The target is a pyridoxamine 5'-phosphate oxidase family protein from an unclassified Streptomyces, or possibly one domain of it.

Target sequence: MGERVNVEGLLLTTRCLRLLATARVGRIVHTHHALPAALPVPFCLDADFTVVVRTSAESRLAGAIDRAVVAFQADEVDPAERSGWSVVVTGRATAVTDPAEHRRLSRTGPCSWRASCHDIFFRIEPELITGSELGARRVLHDARRMS

Starting binder sequence: QFFSYEAILDAIDEIAERYPRNPRARRFLARLQRKMRRAARRAKRGGGSARSARRQRRERLEILFEILDPTEHVEANQDQ

Predicted complex (target, then binder):
């Protein structure tokens, strides 16, 4: 087997991660009573490029996804331009139990939607990353400004 | 590891071949290769701890983000 790297796959994965880094809200998809369920959550990419989601300790999500394989999805869609992107990260979700990590994420991680919530963070290791860009068109006025 | 240093360096070489007549893009990619090689040398001296591995992953991915736009100009992005 030659040592040829799959450059297109590497670039696609890298672009998916860069797109995720621009968003702050996504959805966890998991199985609940043998049915798929989806819940919007605030998130960020951590410095090690794992997906970190924030939820309340009272949330049903907190009990459902710990140490489970989940899908996480984020997107940005512009219906007027018929453009946008969608990225899915599939991997195991694990509760953040280290107090130092919890404190760091509380300061610099995903925003809380409620200031008084008891927050739980879940870290999703990106085991599979897929994505697509919808109807992308070149934006000439950004790139060339004069034409 | 998610992306090895060798795989990223090979990818930069291959990307540079897509811009044979763009000296700005080629100079930019050469700078990224030097940055990646310095990071690889630091990693050889570093420990194998989980914290060190996460830092190395971050460094590699940050460089990868830059190769998506080799000149910061639209020519490279528009062709894709």
């Amino acid at each position: 087997m030659g040592e040829r790297v799959n450059v297109e796959g590497l670039l696609l994965t890298t672009r998916c991660l860069r797109l995720l880094a621009t968003a702050r809200v996504g959805r966890i998809v998991h199985t609940h009573h043998a049915l798929p369920a989806a819940l919007p959550v605030p998130f960020c990419l951590d410095a090690d490029f794992t997906v970190v989601v924030r939820t309340s300790a009272e949330s049903r999500l907190a009990g459902a996804i710990d140490r489970a394989v989940v899908a996480f999805q984020a997107d940005e869609v512009d219906p007027a331009e018929r453009s946008g992107w969608s990225v899915v990260v599939t991997g195991r979700a694990t509760a953040v139990t280290d107090p130092a990590e919890h404190r760091r994420l509380s300061r610099t991680g995903p925003c809380s939607w409620r200031a008084s919530c008891h927050d739980i963070f879940f870290r999703i290791e990106p085991e599979l990353i897929t994505g697509s860009e919808l109807g992308a068109r070149r934006v000439l006025h950004d790139a060339r400004r004069m034409s | 590891q998610f992306f090895s240093y060798e795989a990223i360096l090979d990818a930069i070489d291959e990307i540079a071949e897509r811009y044979p007549r763009n000296p700005r893009a080629r100079r930019f990619l050469a700078r990224l290769q030097r940055k990646m090689r310095r990071a690889a040398r630091r990693a050889k001296r570093g420990g194998g701890s989980a914290r060190s591995a996460r830092r190395q992953r971050r460094e590699r991915l940050e460089i990868l983000f830059e190769i998506l736009d080799p000149t910061e100009h639209v020519e490279a992005n528009q062709d894709q």

All structures and binding effects described here are computed, and none has been measured.

## Variant 1

Is predicted binding preserved, improved, or reduced following p.Glu14Gln/p.Arg54Met in the binder? It improves, and this variant becomes the parent, the design that later mutations build on.

In the binder's first helix, Glu14 only rested against target Val7. Neutral Gln14 also reaches target Arg4, and its amide hydrogen-bonds to the backbone of Val5. Nearby, binder Asp10 gains a salt bridge to that arginine and a hydrogen bond to the same valine. In the third helix, Met54 settles against target Ala47 and Asp48, where Arg54 had no lasting contact. Either mutation could account for the gain.

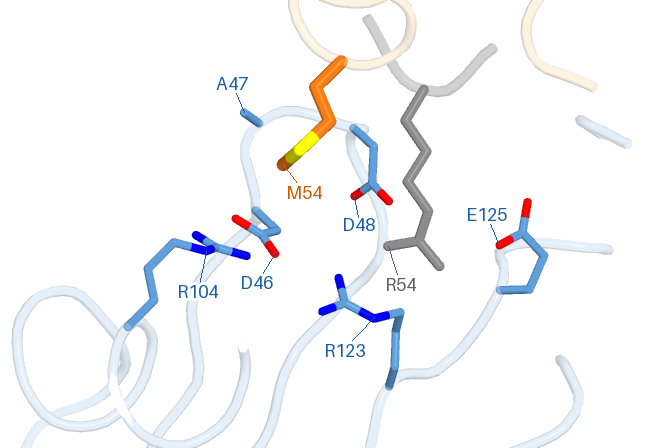
The site of p.Arg54Met near target Ala47 and Asp48, with the old side chain gray, the new one orange and target residues blue. These views use one predicted model apiece and draw its polar contacts as dashes; the discussion ignores those that don't recur across predictions.

## Variant 2

Does p.Ala11Phe/p.Glu59Gln/p.Leu61Ile loosen the binder's predicted hold on the target? Yes, greatly, so the parent stays.

In the parent, Ala11 meets target Leu10, Leu61 lies against target Leu17 and Phe49, and Glu59 has no steady partner. The variant cannot be placed reliably on the target, so there are no new contacts to explain the loss.

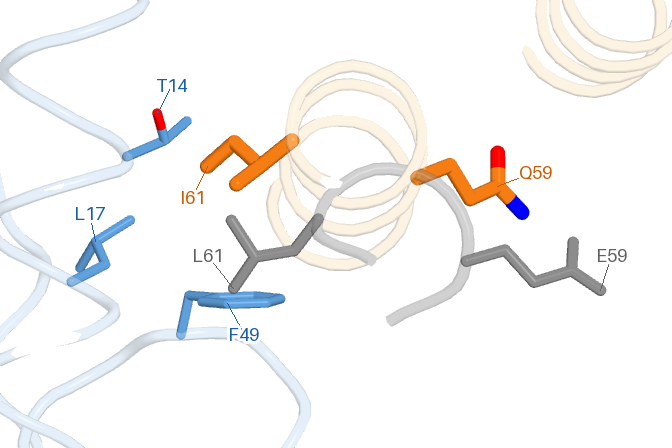
The p.Leu61Ile/p.Glu59Gln sites with target Thr14, Leu17 and Phe49.

## Variant 3

What does p.Ala11Phe/p.Ala50Arg/p.Ala53Arg do to the modelled strength of the complex? It weakens it sharply, and the parent is kept.

The large Phe11 ring extends beyond target Leu10 to Val7 and Leu11, while binder Ile15 loses the valine and binder Ile67 and Leu68 lose target Leu11. In the third helix, Arg50 brings positive charge near target Arg123, and Arg53 finds no partner. These changes do not establish which mutation does the damage.

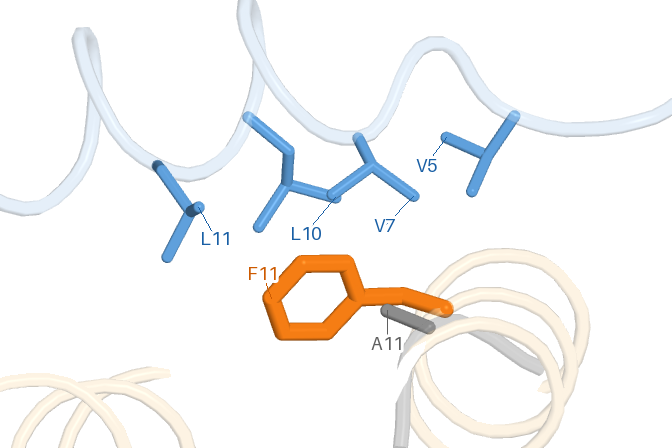
A view of p.Ala11Phe among target Val5, Val7, Leu10 and Leu11.

## Variant 4

Following p.Leu64Ile/p.Phe65Gln, is computed binding preserved, improved, or reduced? It is much reduced, and both mutations are dropped.

These third-helix neighbours face a target helix. Leu64 covered target Leu10 and Thr14, but Ile64 keeps only the threonine. Phe65 spread across target Thr14, Arg18 and Phe49, whereas polar Gln65 merely grazes the first two. The loss of buried nonpolar surface is a likely cause.

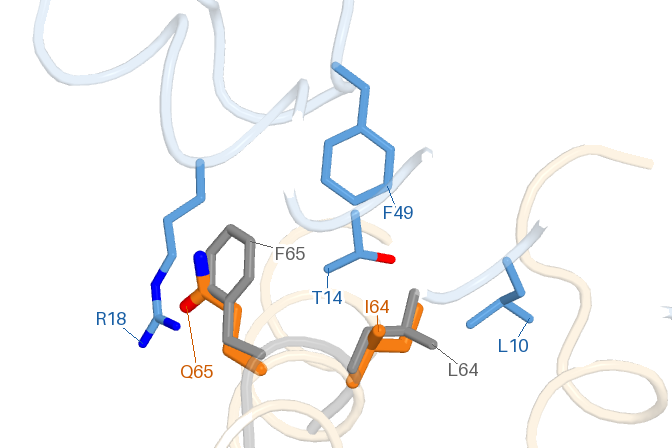
The p.Phe65Gln/p.Leu64Ile pair beside target Leu10, Thr14, Arg18 and Phe49.

## Variant 5

Is the expected grip any looser with p.Phe2His/p.Leu68Tyr? Yes, far looser, and the parent stands.

Phe2, in the binder's opening loop, touched target Leu17 and Met146. Leu68 nestled among target Leu11, Thr14, Arg15 and Arg18. Both replacements add polarity, and tyrosine adds bulk, which may suit these sites poorly. No dependable bound arrangement emerges to check that idea.

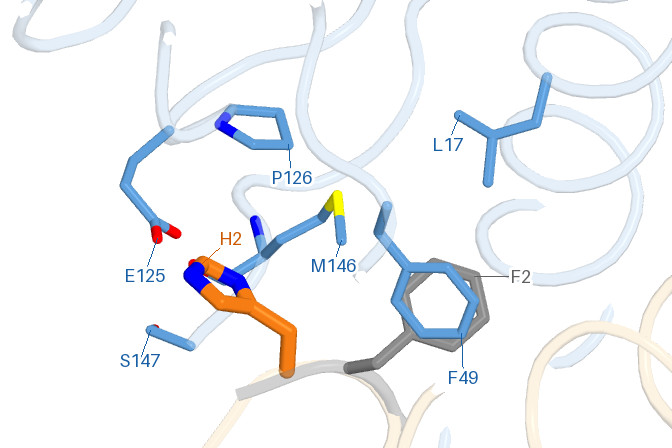
The site of p.Phe2His near target Leu17, Phe49 and Met146.

## Variant 6

How does p.Asp10Glu/p.Leu68Met affect the predicted strength of the complex? It weakens it, so neither mutation carries forward.

Glu10 keeps the negative charge but is one carbon longer, and it loses the salt bridge to target Arg4 and the hydrogen bond to Val5. Reach seems to matter as well as charge. Unbranched Met68 retains target Thr14, Arg15 and Arg18 but misses Leu11, and binder Phe2 leaves target Leu17.

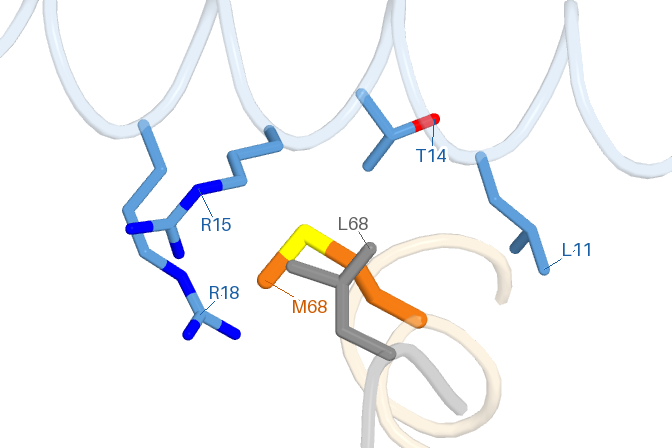
A view of p.Leu68Met among target Leu11, Thr14, Arg15 and Arg18.

## Variant 7

Is modelled binding preserved, improved, or reduced by p.Gln1Asp/p.Phe2Met? It is reduced, and the parent remains.

Binder residue 1 only brushes the target's tail in either form. Flexible Met2 moves to target Leu10, leaving the Leu17 and Met146 that the phenyl ring touched. Binder Asp10 and Glu17 also lose their salt bridges to target Arg4, and Met54 loses target Ala47, suggesting a disturbance well beyond the loop.

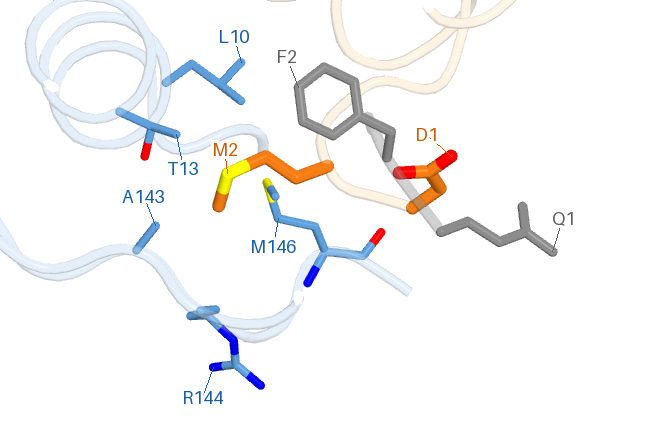
The p.Phe2Met/p.Gln1Asp sites near target Leu10, Thr13 and Met146, with the old binder laid onto the new pose.

## Variant 8

Might p.Phe3Leu/p.Asp13Glu/p.Glu17Trp reduce the computed hold? Yes, it does, and the variant is set aside.

Leu3 keeps target Leu10 but trades Thr13 for Phe49. Binder residue 13 stays at the fringe of target Arg4. Uncharged Trp17 cannot replace the salt bridge from Glu17 to that arginine and finds nothing else. Binder Arg57 also loses its hydrogen bond to the backbone of target Asp48. The missing polar links may contribute.

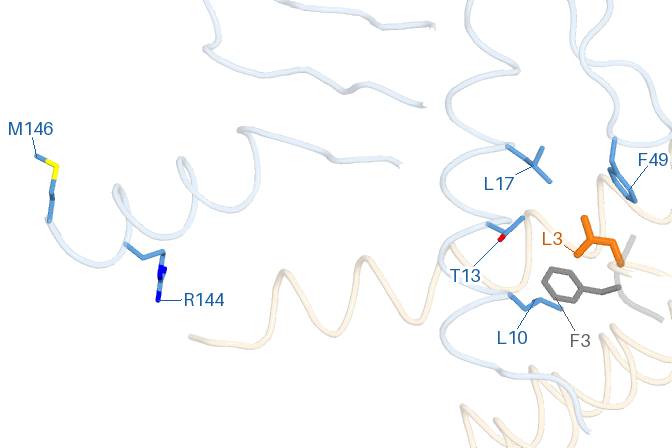
A view of p.Phe3Leu with target Leu10, Thr13 and Phe49.

## Variant 9

What happens to the modelled complex with p.Phe2Met/p.Arg58Leu/p.Ile67Met? It becomes much weaker, and the parent is retained.

Besides removing the Phe2 ring, this variant changes Arg58, which skimmed target Ala47 and Phe49, and Ile67, which leaned on target Leu11. Its placement is too uncertain for contacts to explain the result, though both variants carrying Met2 fare poorly.

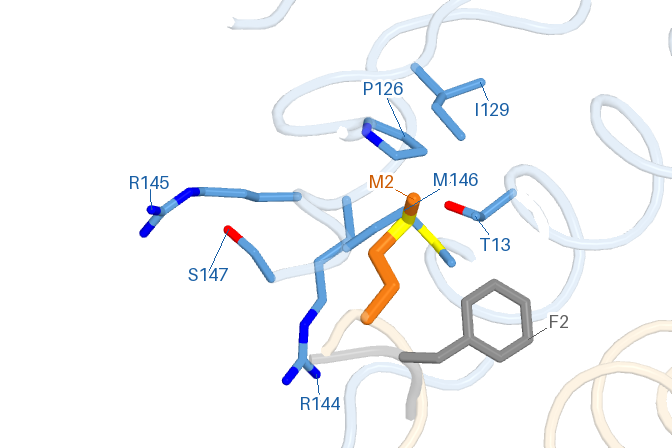
The site of p.Phe2Met near target Thr13, Ile129 and Met146, with the variant laid onto the parent's pose.

## Variant 10

Does p.Leu61Ile/p.Glu62Leu/p.Thr71Val preserve, improve, or reduce predicted binding? It improves it, and all three mutations enter the new parent.

Each lies in the third helix. Ile61 meets target Leu17 and Phe49 just as leucine did, so isoleucine can be accommodated here despite variant 2. Leu62 replaces an unpartnered charge with a nonpolar group at the edge of target Phe49, while Val71 makes no lasting contact. Binder Met54 and Ile67 lose target Ala47 and Leu11, respectively. A more hydrophobic rim around the phenylalanine may help, but the contacts explain little of the gain.

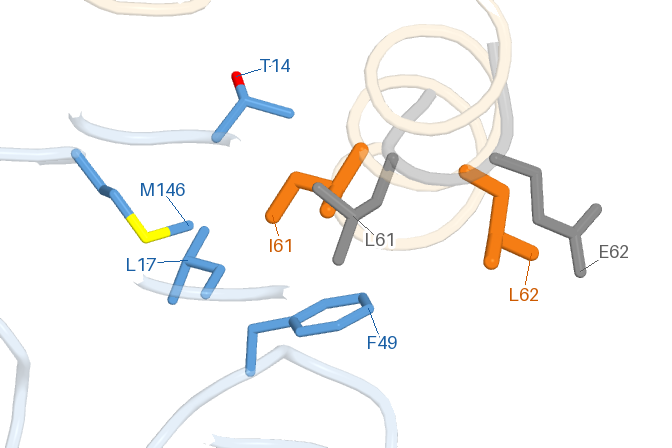
The p.Leu61Ile/p.Glu62Leu pair near target Leu17 and Phe49.

## Variant 11

Would p.Ile15Leu/p.Gly47Asp/p.Ala50Arg loosen the expected hold? No, the hold becomes firmer, and this variant takes over as parent.

Leu15 rests on target Val7 as isoleucine did. Asp47, in a binder loop, has no steady target partner, and Arg50 again sits near the like charge of target Arg123. The contacts offer no clear reason for the gain. Leucine generally suits a helix better than isoleucine, so the benefit could lie within the binder's own fold.

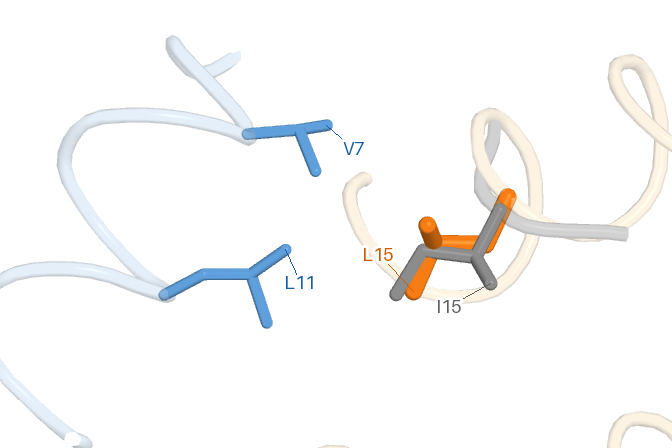
A view of p.Ile15Leu beside target Val7 and Leu11.

## Variant 12

What does p.Ala11Phe/p.His73Glu do to the computed strength of the complex? Nothing notable, so the parent is unchanged.

Phe11 again spans target Val7, Leu10 and Leu11, and Glu73 stays clear of the interface. Binder Arg18 gains target Val7, but binder Leu15 loses it and Leu68 loses target Leu11. Binder Arg51 also nears the like-charged target Arg104. The ring appears to redistribute contacts without a net benefit, and it is tolerated in this setting.

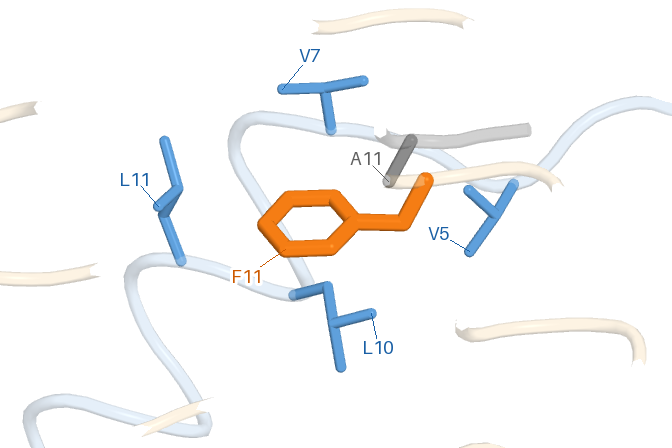
The site of p.Ala11Phe with target Val7, Leu10 and Leu11.

## Variant 13

With p.Ala7Ser/p.Phe65Thr, is expected binding preserved, improved, or reduced? It falls steeply, and the parent stays.

Ser7, like alanine, only skims target Val5 and Leu10. Phe65 reached target Thr14, Leu17, Arg18 and Phe49, but little Thr65 keeps just the threonine and a backbone hydrogen bond to the arginine. As in variant 4, removing the ring is the likelier cause, and a hydrogen bond seems a poor substitute.

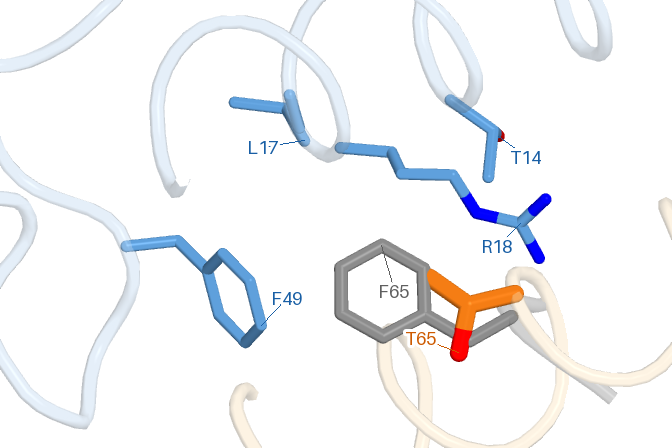
A view of p.Phe65Thr facing target Thr14, Leu17, Arg18 and Phe49.

## Variant 14

Does p.Asp10Trp/p.Gln14Ile/p.Leu68Gln lessen the modelled grip? Yes, severely, and none of these mutations is kept.

Trp10 and Ile14 still touch target Val5 and Val7, respectively, but both give up Arg4 and the hydrogen bonds to the Val5 backbone. Gln68 hydrogen-bonds to the backbone of target Leu11 yet loses Arg18. Binder Leu64 slips off target Thr14, while Arg58 gains target Phe49. The chemistry looks reversed, with greasy groups at a polar loop and an amide where leucine fitted.

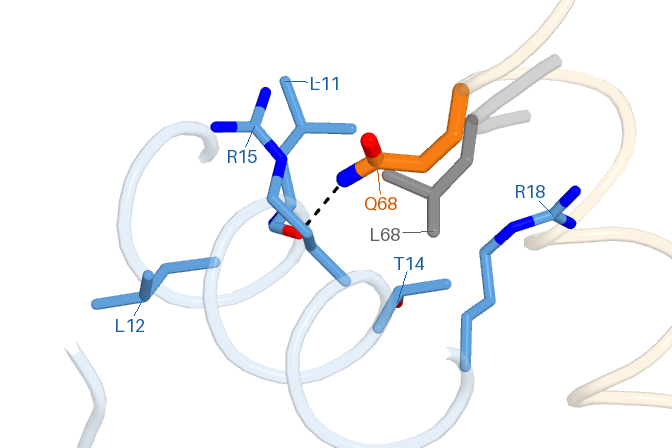
The site of p.Leu68Gln among target Leu11, Thr14, Arg15 and Arg18.

## Variant 15

How strong is the predicted complex after p.Asp10Val/p.Arg50Glu/p.Leu64Ala? It is far weaker, so the parent remains.

Val10 touches target Val5 without aspartate's polar bonds, and binder Gln14 loses target Arg4. Ala64 is too short to cover target Leu10 and scarcely reaches Thr14. Glu50 removes the like-charge pairing with target Arg123 but forms no salt bridge. Any relief there is apparently outweighed.

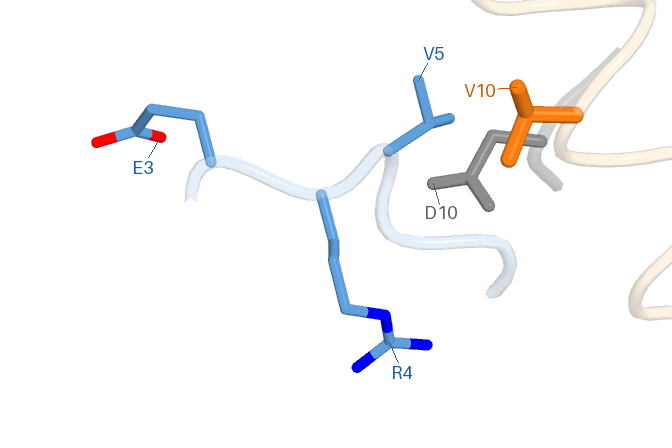
A view of p.Asp10Val beside target Glu3, Arg4 and Val5.

## Variant 16

Is computed binding preserved, improved, or reduced following p.Arg18Tyr/p.Arg50Glu? It is reduced, and the variant is discarded.

Binder Arg18 formed a salt bridge with target Glu8, which neutral Tyr18 cannot replace. Glu50 again finds no partner, and binder Leu68 loses target Leu11. The broken bridge is a plausible cause, although the charge reversal is not tested alone.

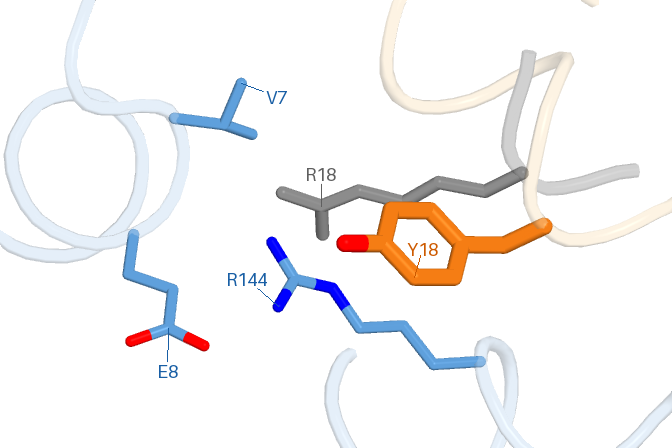
The site of p.Arg18Tyr near target Val7 and Glu8.

## Variant 17

Is the predicted hold diminished by p.Arg57Tyr/p.Asp69Tyr/p.Ala76Leu? Yes, and the parent is kept.

Arg57 hydrogen-bonded to the backbone of target Asp48 and paired with Glu125, whereas Tyr57 lies against target Phe49. Tyr69 only grazes target Arg18, with which aspartate formed a salt bridge. Leu76 stays off the interface. The binder shifts on the target, suggesting that the charged pairs help position its third helix.

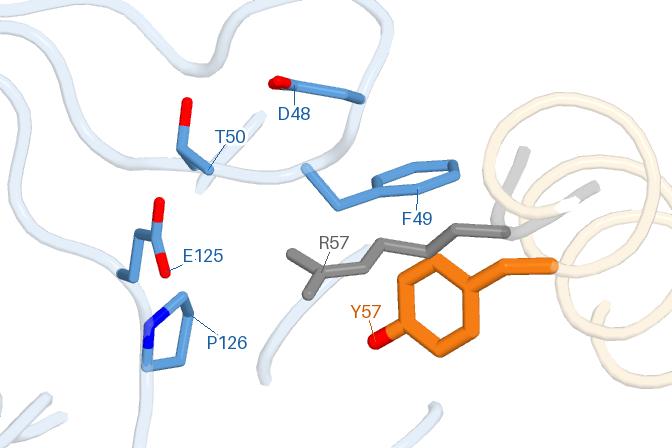
A view of p.Arg57Tyr with target Asp48, Phe49 and Glu125.

## Variant 18

What does p.Asp10Ser/p.Arg18Tyr/p.Phe65His do to the complex's expected strength? It weakens it greatly, leaving the parent in place.

Ser10 hydrogen-bonds to the backbone of target Glu3, and binder Gln14 gains a hydrogen bond to target Arg4. However, the salt bridges to target Arg4 from Asp10 and to Glu8 from binder Arg18 are gone. His65 keeps target Thr14 and Phe49 and makes a backbone hydrogen bond to Arg18, but loses Leu17. A smaller, more polar ring may be insufficient here.

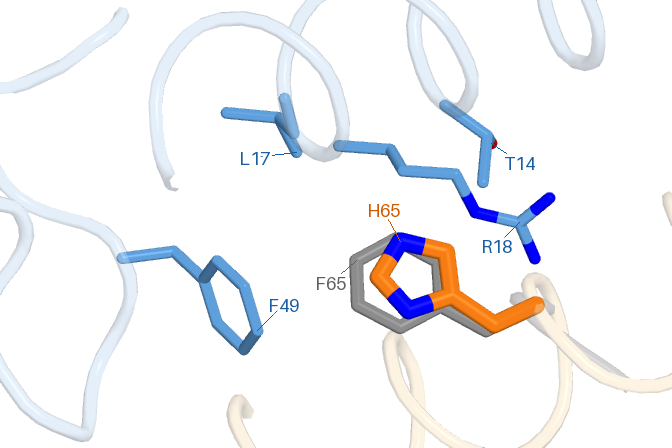
The site of p.Phe65His facing target Thr14, Leu17, Arg18 and Phe49.

## Variant 19

Is modelled binding preserved, improved, or reduced after p.Phe3Trp/p.Ala7Phe/p.Gln80Glu? It is reduced, and the parent stands.

Trp3 meets target Leu10 and Thr13 as phenylalanine did, and Glu80 has no steady contact. Phe7 presses more fully on target Val5 and Leu10, but binder Asp10 loses its hydrogen bond to that valine's backbone. The added bulk may crowd out a useful polar link.

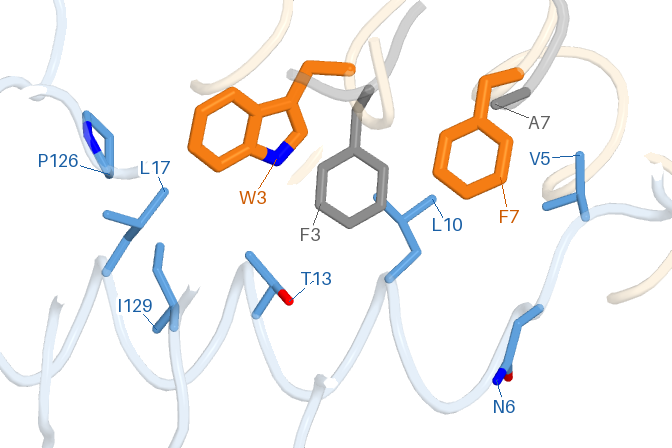
The p.Phe3Trp/p.Ala7Phe sites near target Val5, Leu10 and Thr13.

## What the target favors

The best design is variant 11, carrying p.Glu14Gln/p.Ile15Leu/p.Gly47Asp/p.Ala50Arg/p.Arg54Met/p.Leu61Ile/p.Glu62Leu/p.Thr71Val. It is predicted to bind far better than the starting design, with a confidently modelled interface.

Final binder sequence: QFFSYEAILDAIDQLAERYPRNPRARRFLARLQRKMRRAARRAKRGDGSRRSAMRQRRERILILFEILDPVEHVEANQDQ

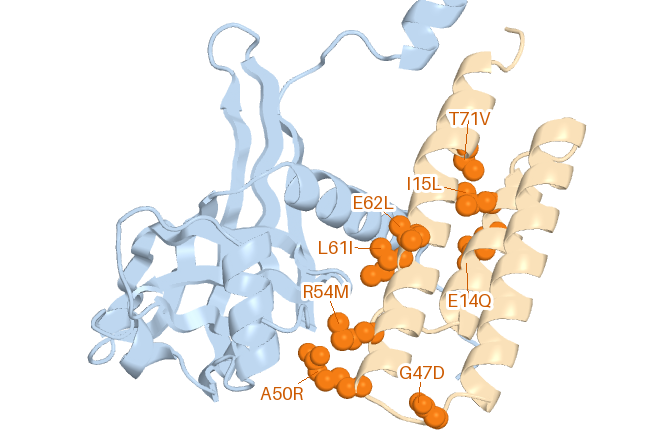
The whole final complex, with the target pale blue, the binder pale orange and side chains that differ from the start as orange spheres.

The predictions favor a hydrophobic core laid along the target helix from Val7 to Arg18 and onto Phe49. The binder supplies it with phenylalanine at 2, 3 and 65, leucine at 64 and 68, and a branched nonpolar side chain at 15 and 61. Alanine suffices at 11.

Around that core, they favor polar groups of the right charge and reach. Binder Asp10 and Gln14 hydrogen-bond to the backbone of target Val5, while binder Asp10 and Glu17 pair with target Arg4. Binder Arg18 pairs with target Glu8, binder Arg57 with target Glu125, and binder Asp69 with target Arg18.

Because mutations always come in groups, the role of each remains an inference. Still, the predictions weigh against smaller or more polar residues at binder positions 64, 65 and 68, against replacing binder Asp10, and against trading salt bridges for aromatic bulk.